A helical minibinder against a PhnA N-terminal domain protein

The target is a bacterial protein containing a proteobacterial PhnA N-terminal domain. Its binding site spans helices, a strand and loops, with hydrophobic side chains set among charged, mostly acidic ones.

Target sequence: MARSKKKPKQRPQVGMLGKELTRRSRGRCELCESKDEVRAYELPPFPDEPDPDRTLMACARCRQWMESDRIDPVQAHFLSSAVWAEIAPVKLAAARLLIAHEDLDDPWLRDAIDAADVDPVTLEFR

Starting 88-residue binder: GAEELRAYLEGVVDYMERTLRAAWEAAGSDPEAREYVRLFSRDLYNDYKDEFKRRAARASPEEREIYFKYIREMLKLVLRLFKEYRPQ

Predicted complex (target, then binder):
């Protein structure tokens, strides 16, 4: 297929989900419940339009962690609970952060991954 | 055995990484070409994932863990590419 020379149009912004996500999260980070700079964060791969089932409200720290795939294990114990969340993007975000660090020699992290019984297939959007 | 499987799967991950890097470099600053590379990376991952899941289902417990480990490594490559090119 021939490569396009035109710049693509920007997709609709995730801000369209703001009211729905704020209501669902009660204004708190859906990973750690912090109120610090909570914003909508889309999980890749990104759909053509924003999707509340692929987006979570997250504080500045958690957004930084998800963007870098780096956590501070001392501050990350909440992930062991978040990985069991009923809200799909919250569960997925927590699982991805835990799995990104599966090679660390940290007892609580290893225990959380083992207890979560995480299936590599469930770490994907359809 | 397990050692040979690890070597094979490391080769697959290396091939995937080099292929995606080359495609990304060829896309340069063209946003549509970059989007094609992102979608290609997802499709490539899904193809490998589906094949390796089938093999893992028939593998020993040790080899099954190895397959899952490298499926996760391939997923990490794809997710890194999508994050790098997040829509604003």
């Amino acid at each position: 297929m021939a490569r396009s020379k035109k710049k693509p149009k920007q997709r609709p912004q995730v801000g369209m989900l703001g009211k729905e996500l704020t209501r669902r999260s009660r204004g708190r980070c859906e990973l750690c419940e912090s109120k610090d700079e909570v914003r909508a964060y889309e999980l890749p791969p990104f759909p053509d339009e924003p999707d509340p089932d692929r987006t979570l409200m997250a504080c500045a720290r958690c957004r930084q962690w998800m963007e870098s795939d780096r956590i501070d294990p001392v501050q990350a114990h909440f992930l062991s609970s978040a990985v069991w969340a009923e809200i799909a993007p919250v569960k997925l975000a927590a699982a991805r952060l835990l799995i990104a660090h599966e090679d660390l020699d940290d007892p609580w992290l290893r225990d959380a991954i083992d207890a979560a019984d995480v299936d590599p297939v469930t770490l994907e959007f359809r | 055995g397990a050692e040979e499987l690890r070597a094979y799967l490391e080769g697959v991950v290396d091939y995937m990484e080099r292929t995606l890097r080359a495609a990304w470099e060829a896309a340069g600053s063209d946003p549509e070409a970059r989007e094609y590379v992102r979608l290609f990376s997802r499709d490539l991952y899904n193809d490998y994932k589906d094949e390796f899941k089938r093999r893992a289902a028939r593998a020993s417990p040790e080899e099954r863990e190895i397959y899952f480990k490298y499926i996760r490594e391939m997923l990490k490559l794809v997710l890194r590419l999508f994050k790098e090119y997040r829509p604003q």

All structures and binding effects here come from computation rather than measurement. Each trial alters the best design so far, called the template, and every swap is in the binder.

Trial 1. Put simply, Phe82→Glu is predicted to make the binder stick less tightly. In helix 3, the phenylalanine rests against target Pro44 and Pro45. The variant cannot be placed reliably, but a carboxylate is probably a poor partner for these nonpolar rings. The template stays.

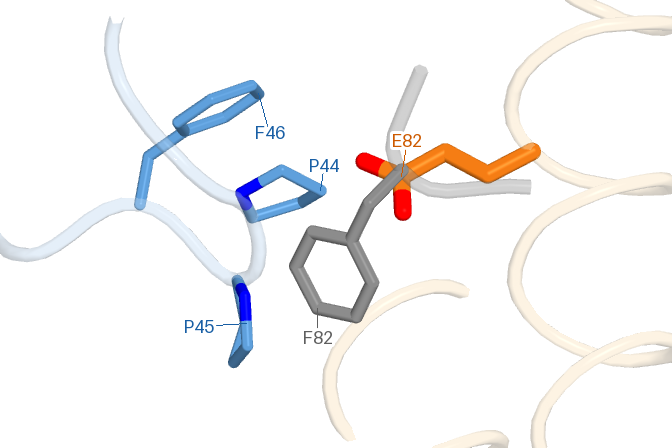
Phe82→Glu overlaid on the template's pose, with the old side chain gray, the new one orange, and target Pro44, Pro45 and Phe46 blue. In every panel, a dashed line is a polar contact in that particular model; the text follows the consensus of the predictions, so the two can differ.

Trial 2. One would expect the Leu79→Glu, Phe82→Leu variant to bind more weakly than the template. Binder Leu79, a turn from position 82, lies against target Pro44 and Arg96. No dependable pose emerges, and although burying a charge there could be costly, neither swap can be singled out. Both are dropped.

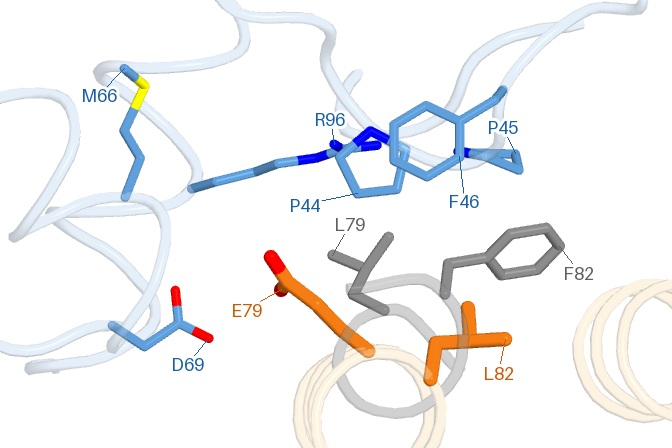
Leu79→Glu and Phe82→Leu overlaid on the template's pose, near target Pro44, Pro45 and Arg96.

Trial 3. Variant Ala27→Gln has much higher predicted affinity and becomes the template. Neither side chain at this helix 1 position keeps contact with the target. Elsewhere, binder Arg42 and Tyr45 now meet target Phe125, while binder Glu35 approaches the like-charged target Asp48. Better seating of helix 2 may contribute, but the contacts do not show how glutamine would cause it.

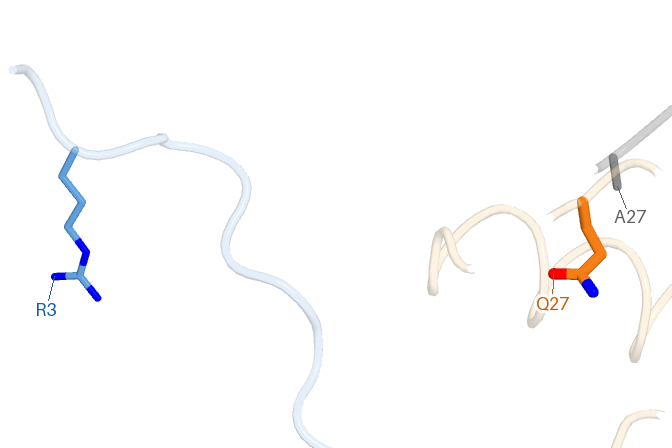
Ala27→Gln, shown with target Arg3.

Trial 4. Swapping in Glu35→Ala and Lys83→Arg is expected to leave a weaker binder. Alanine removes the helix 2 charge near target Asp48. Arginine keeps the salt bridge to target Asp69, but hydrogen-bonds to the target backbone at Glu67 instead of Met66. Binder Lys76 also loses target Ile99 and Glu102, which may outweigh any relief from repulsion. Neither swap is kept.

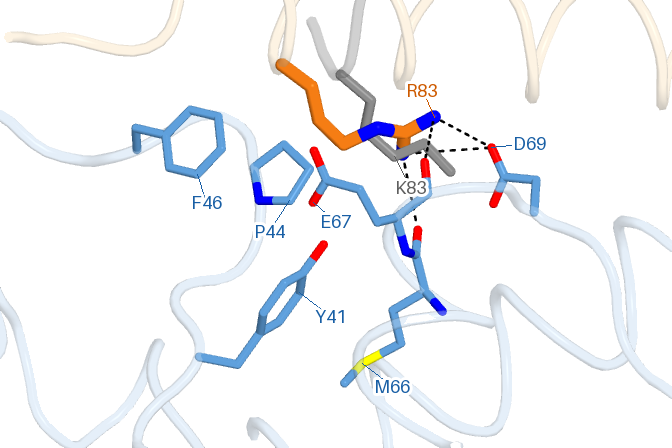
Lys83→Arg beside target Met66, Glu67 and Asp69.

Trial 5. In short, Leu79→Arg loosens the binder's predicted hold. Leucine nestles among target Pro44, Arg96 and Phe125. In the variant's different pose, arginine touches target Ile99 and pairs with Glu102 and Glu124. These salt bridges apparently cannot replace the original nonpolar fit, and leucine stays.

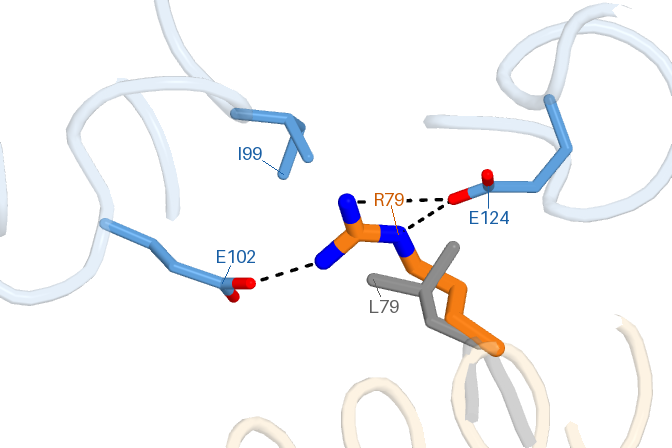
Leu79→Arg with target Ile99, Glu102 and Glu124, the template superposed on the new pose.

Trial 6. One would expect the Lys76→Trp, Leu79→Tyr, Phe82→Ile variant to bind far more weakly. In the template, binder Lys76 touches target Ile99 and pairs with Glu102, while binder positions 79 and 82 cover target Pro44 and Phe125. The variant's placement is uncertain. Bulky rings may crowd this face of helix 3, but the effects cannot be separated, and all three swaps are dropped.

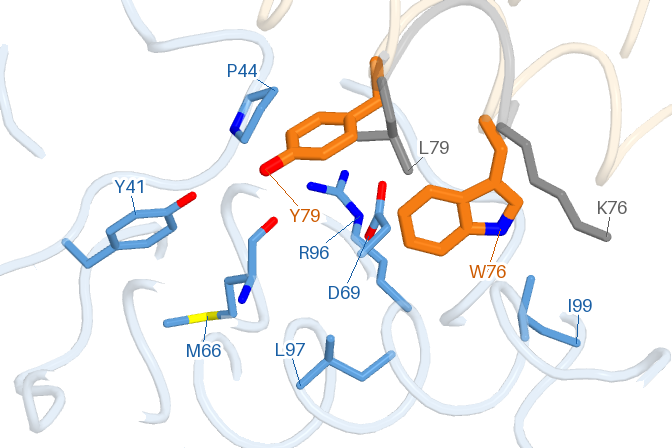
Leu79→Tyr and Lys76→Trp overlaid on the template's pose, near target Pro44, Arg96 and Ile99.

Trial 7. Variant Phe68→Tyr has lower computed affinity than the template. This helix 3 phenylalanine has no lasting target contact here, and tyrosine only grazes target Asp119. Binder Lys76 meanwhile trades target Ile99 for Ala100. The added hydroxyl may lack a good partner, though the contacts explain little. Phenylalanine stays.

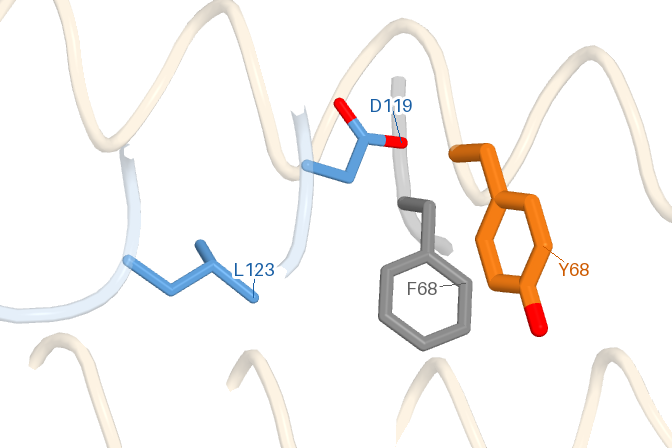
Phe68→Tyr near target Asp119 and Leu123.

Trial 8. Swapping in Glu73→Ala and Pro87→Trp is predicted to leave a much weaker binder. Alanine removes a helix 3 charge near target Glu102 and Asp103, which ought to ease repulsion. However, tryptophan in the binder's tail loses proline's contact with target Phe46, and the binder docks differently. Losing the rigid proline is a plausible but unisolated cause. The template stands.

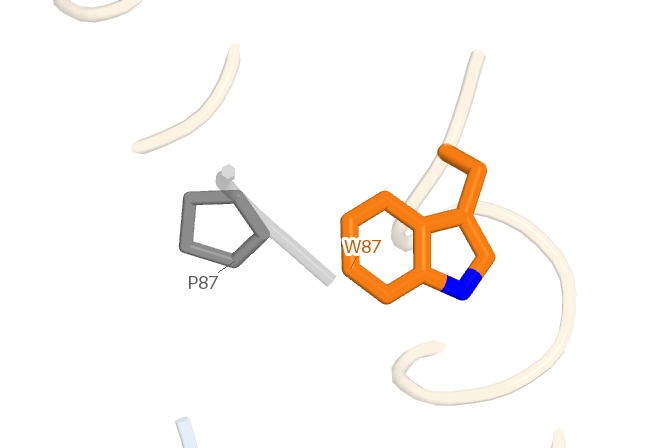
Pro87→Trp, with the template superposed on the new pose.

Trial 9. Put simply, Tyr8→Arg with Phe82→Glu makes the modelled binder stick far less tightly. Glutamate still touches target Pro45 and Phe46 and hydrogen-bonds to the latter's backbone, but gives up target Pro44 and Phe125. As in trial 1, position 82 seems to need a nonpolar side chain. Position 8 in helix 1 has no steady target contact either way, though it could affect the fold. Neither swap is kept.

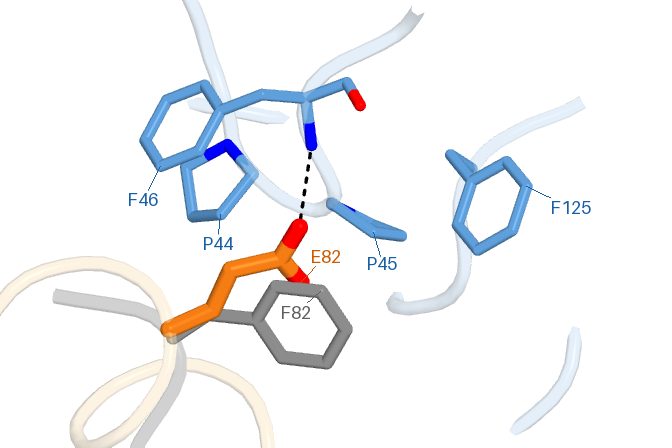
Phe82→Glu among target Pro44, Pro45, Phe46 and Phe125.

Trial 10. One would expect the Ser29→Arg, Glu73→Lys, Lys76→Met variant to bind more tightly. At position 73, repulsion from target Glu102 and Asp103 gives way to a salt bridge with Asp103. Methionine forfeits lysine's pairing with target Glu102 but lies along Arg96, Ile99 and Ala100. Binder loop position 29 stays out of contact. Charge matching and broader packing may both help, and all three swaps enter the template.

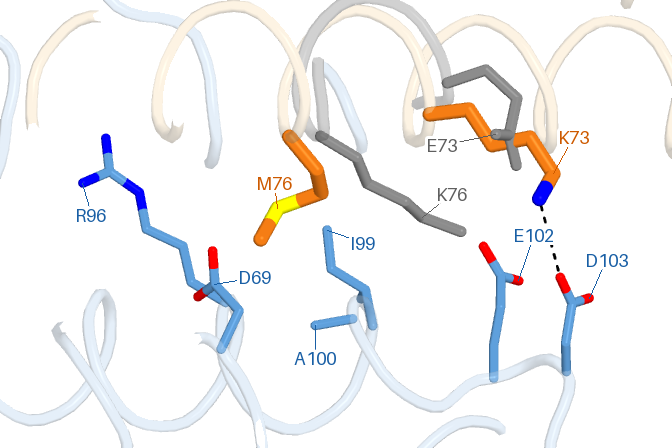
Lys76→Met and Glu73→Lys with target Arg96, Ile99, Ala100, Glu102 and Asp103.

Trial 11. Variant Ile71→Leu, Arg72→His, Leu75→Tyr has far lower predicted affinity. Along helix 3, position 71 goes from brushing target Pro120 to resting on Val121, histidine replaces the salt bridge to target Glu102 with a hydrogen bond, and tyrosine reaches target Ile99 as well as Leu123 and Phe125. The binder shifts, and its Lys69 and Lys73 lose target Asp103. The lost charge pairs probably outweigh the new contacts. The template is unchanged.

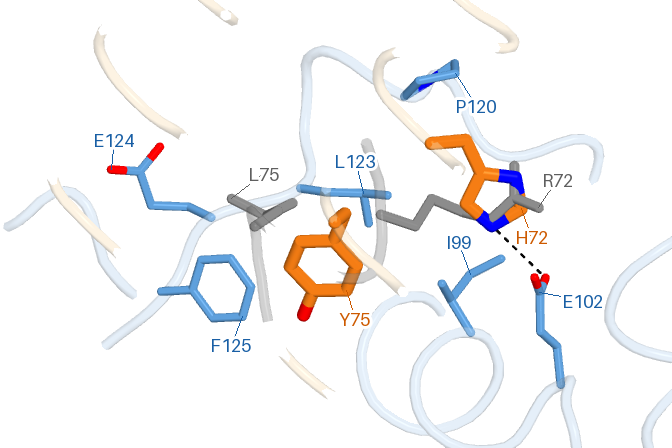
Leu75→Tyr and Arg72→His with target Ile99, Glu102, Pro120, Leu123 and Phe125.

Trial 12. Swapping in Phe82→Leu and Lys83→Tyr is computed to leave about as good a binder. Of phenylalanine's partners, leucine retains only target Phe46. Tyrosine gives up lysine's links to target Met66 and Asp69, instead leaning on target Tyr41 and hydrogen-bonding to the Glu42 backbone. The pose differs, so this looks like an alternative fit of similar quality. The template stays.

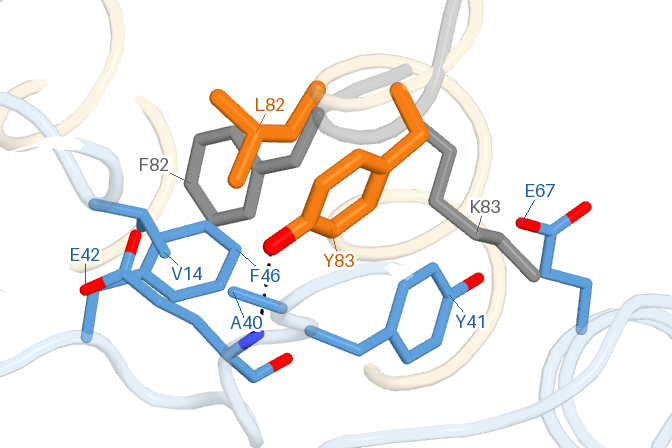
Lys83→Tyr and Phe82→Leu with target Tyr41, Glu42 and Phe46, the template superposed on the new pose.

Trial 13. Simply put, Leu75→Pro is predicted to make the binder stick less tightly. Leucine covers target Leu123 and Phe125, whereas proline meets target Arg96 in a changed pose. Proline lacks the backbone amide hydrogen that helices rely on and probably distorts helix 3. It is not kept.

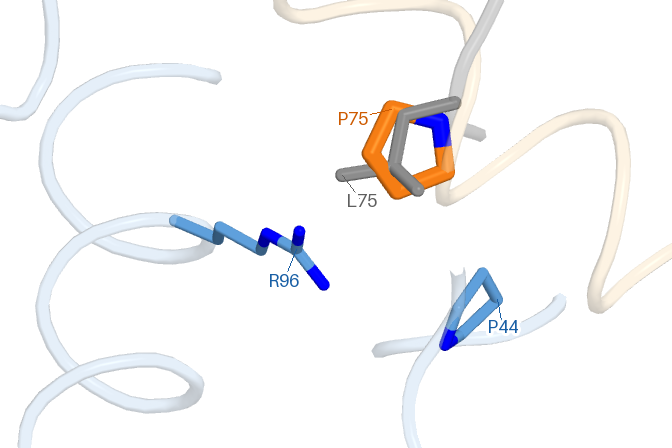
Leu75→Pro with target Pro44 and Arg96, the template superposed on the new pose.

Trial 14. One would expect the Leu79→Ile, Phe82→Met variant to bind more tightly. Isoleucine keeps target Pro44, Arg96 and Phe125, while methionine keeps target Pro45 and Phe125 but releases Pro44 and Phe46. Binder Arg38 now hydrogen-bonds to the target backbone at Pro45 and Phe46 and pairs with Asp48, although binder Arg86 loses target Tyr41 and binder Pro87 loses target Phe46. The reshaped hydrophobic pair may let helix 2 engage this target loop. Both swaps join the template.

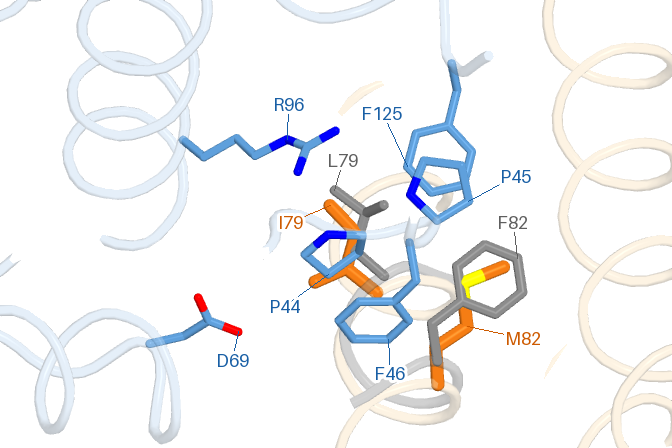
Leu79→Ile and Phe82→Met among target Pro44, Pro45, Phe46, Arg96 and Phe125.

Trial 15. Variant Asn46→Tyr has lower predicted affinity. In helix 2, tyrosine preserves asparagine's hydrogen bond to the target Phe125 backbone, adds one to Glu124 and touches Arg126. Yet binder Arg38 loses its bonds to target Pro45, Phe46 and Asp48, suggesting that the local gain carries a greater cost along the helix. Asparagine stays.

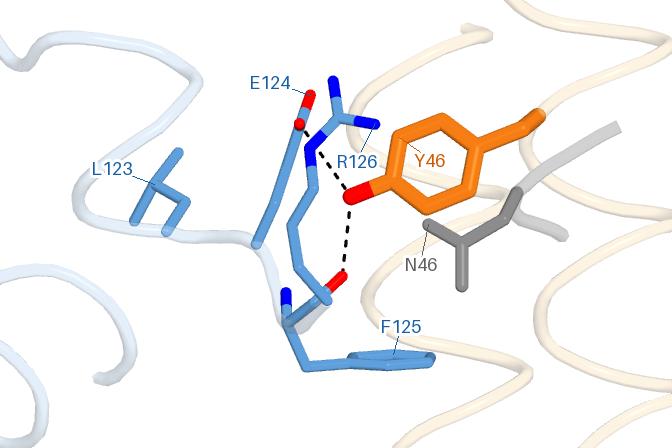
Asn46→Tyr beside target Glu124, Phe125 and Arg126.

Trial 16. Swapping in Asn46→Gln and Phe68→Asn is expected to leave a weaker binder. The longer glutamine misses the target Phe125 backbone, and position 68 loses the contact with target Leu123 that it has in this template. Binder Arg38 again loses its hydrogen bonds and salt bridge. Either swap could be responsible, and both are dropped.

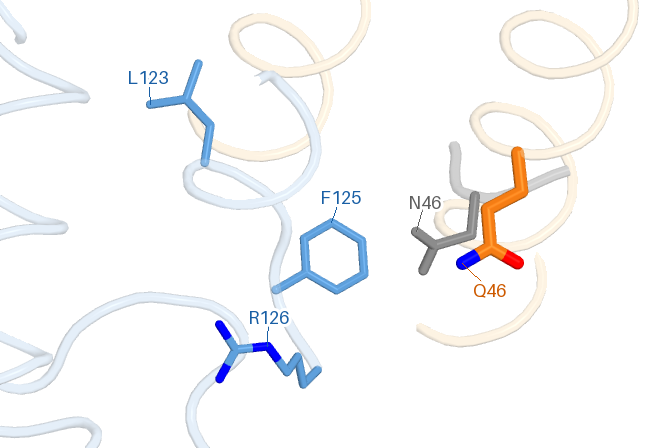
Asn46→Gln near target Leu123, Phe125 and Arg126.

The best design is the template from trial 14, predicted to bind far more tightly than the start, with a confidently modelled interface. It carries Ala27→Gln, Ser29→Arg, Glu73→Lys, Lys76→Met, Leu79→Ile and Phe82→Met.

Final sequence: GAEELRAYLEGVVDYMERTLRAAWEAQGRDPEAREYVRLFSRDLYNDYKDEFKRRAARASPEEREIYFKYIRKMLMLVIRLMKEYRPQ

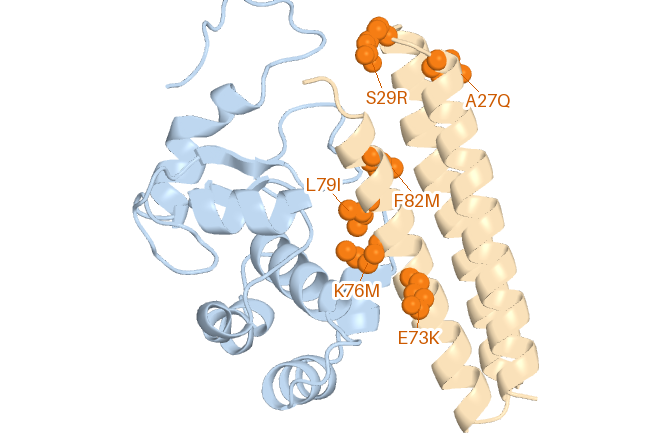
The final complex, with the target pale blue, the binder pale orange and side chains that differ from the start as orange spheres.

The predictions favor a nonpolar stripe on helix 3, where binder Leu75, Met76, Ile79 and Met82 together cover target Pro44, Pro45, Ile99, Ala100 and Phe125. Positive side chains flank it: binder Lys69, Arg72 and Lys73 face target Glu102 and Asp103, while binder Lys83 and Arg86 pair with target Asp69 and Glu67. On helix 2, they favor keeping Arg38 on the target loop around Asp48 and a compact Asn46 bonded to the target Phe125 backbone. Binder Gln27 is strongly favored too, for reasons that remain unclear.

They disfavor charge at binder positions 79 and 82, proline at 75, and tyrosine at 46 or 68. Larger aromatics at 75, 76 and 79 also fare badly, though they are tried only in combination. A new contact is best judged by whether the rest of the interface survives it.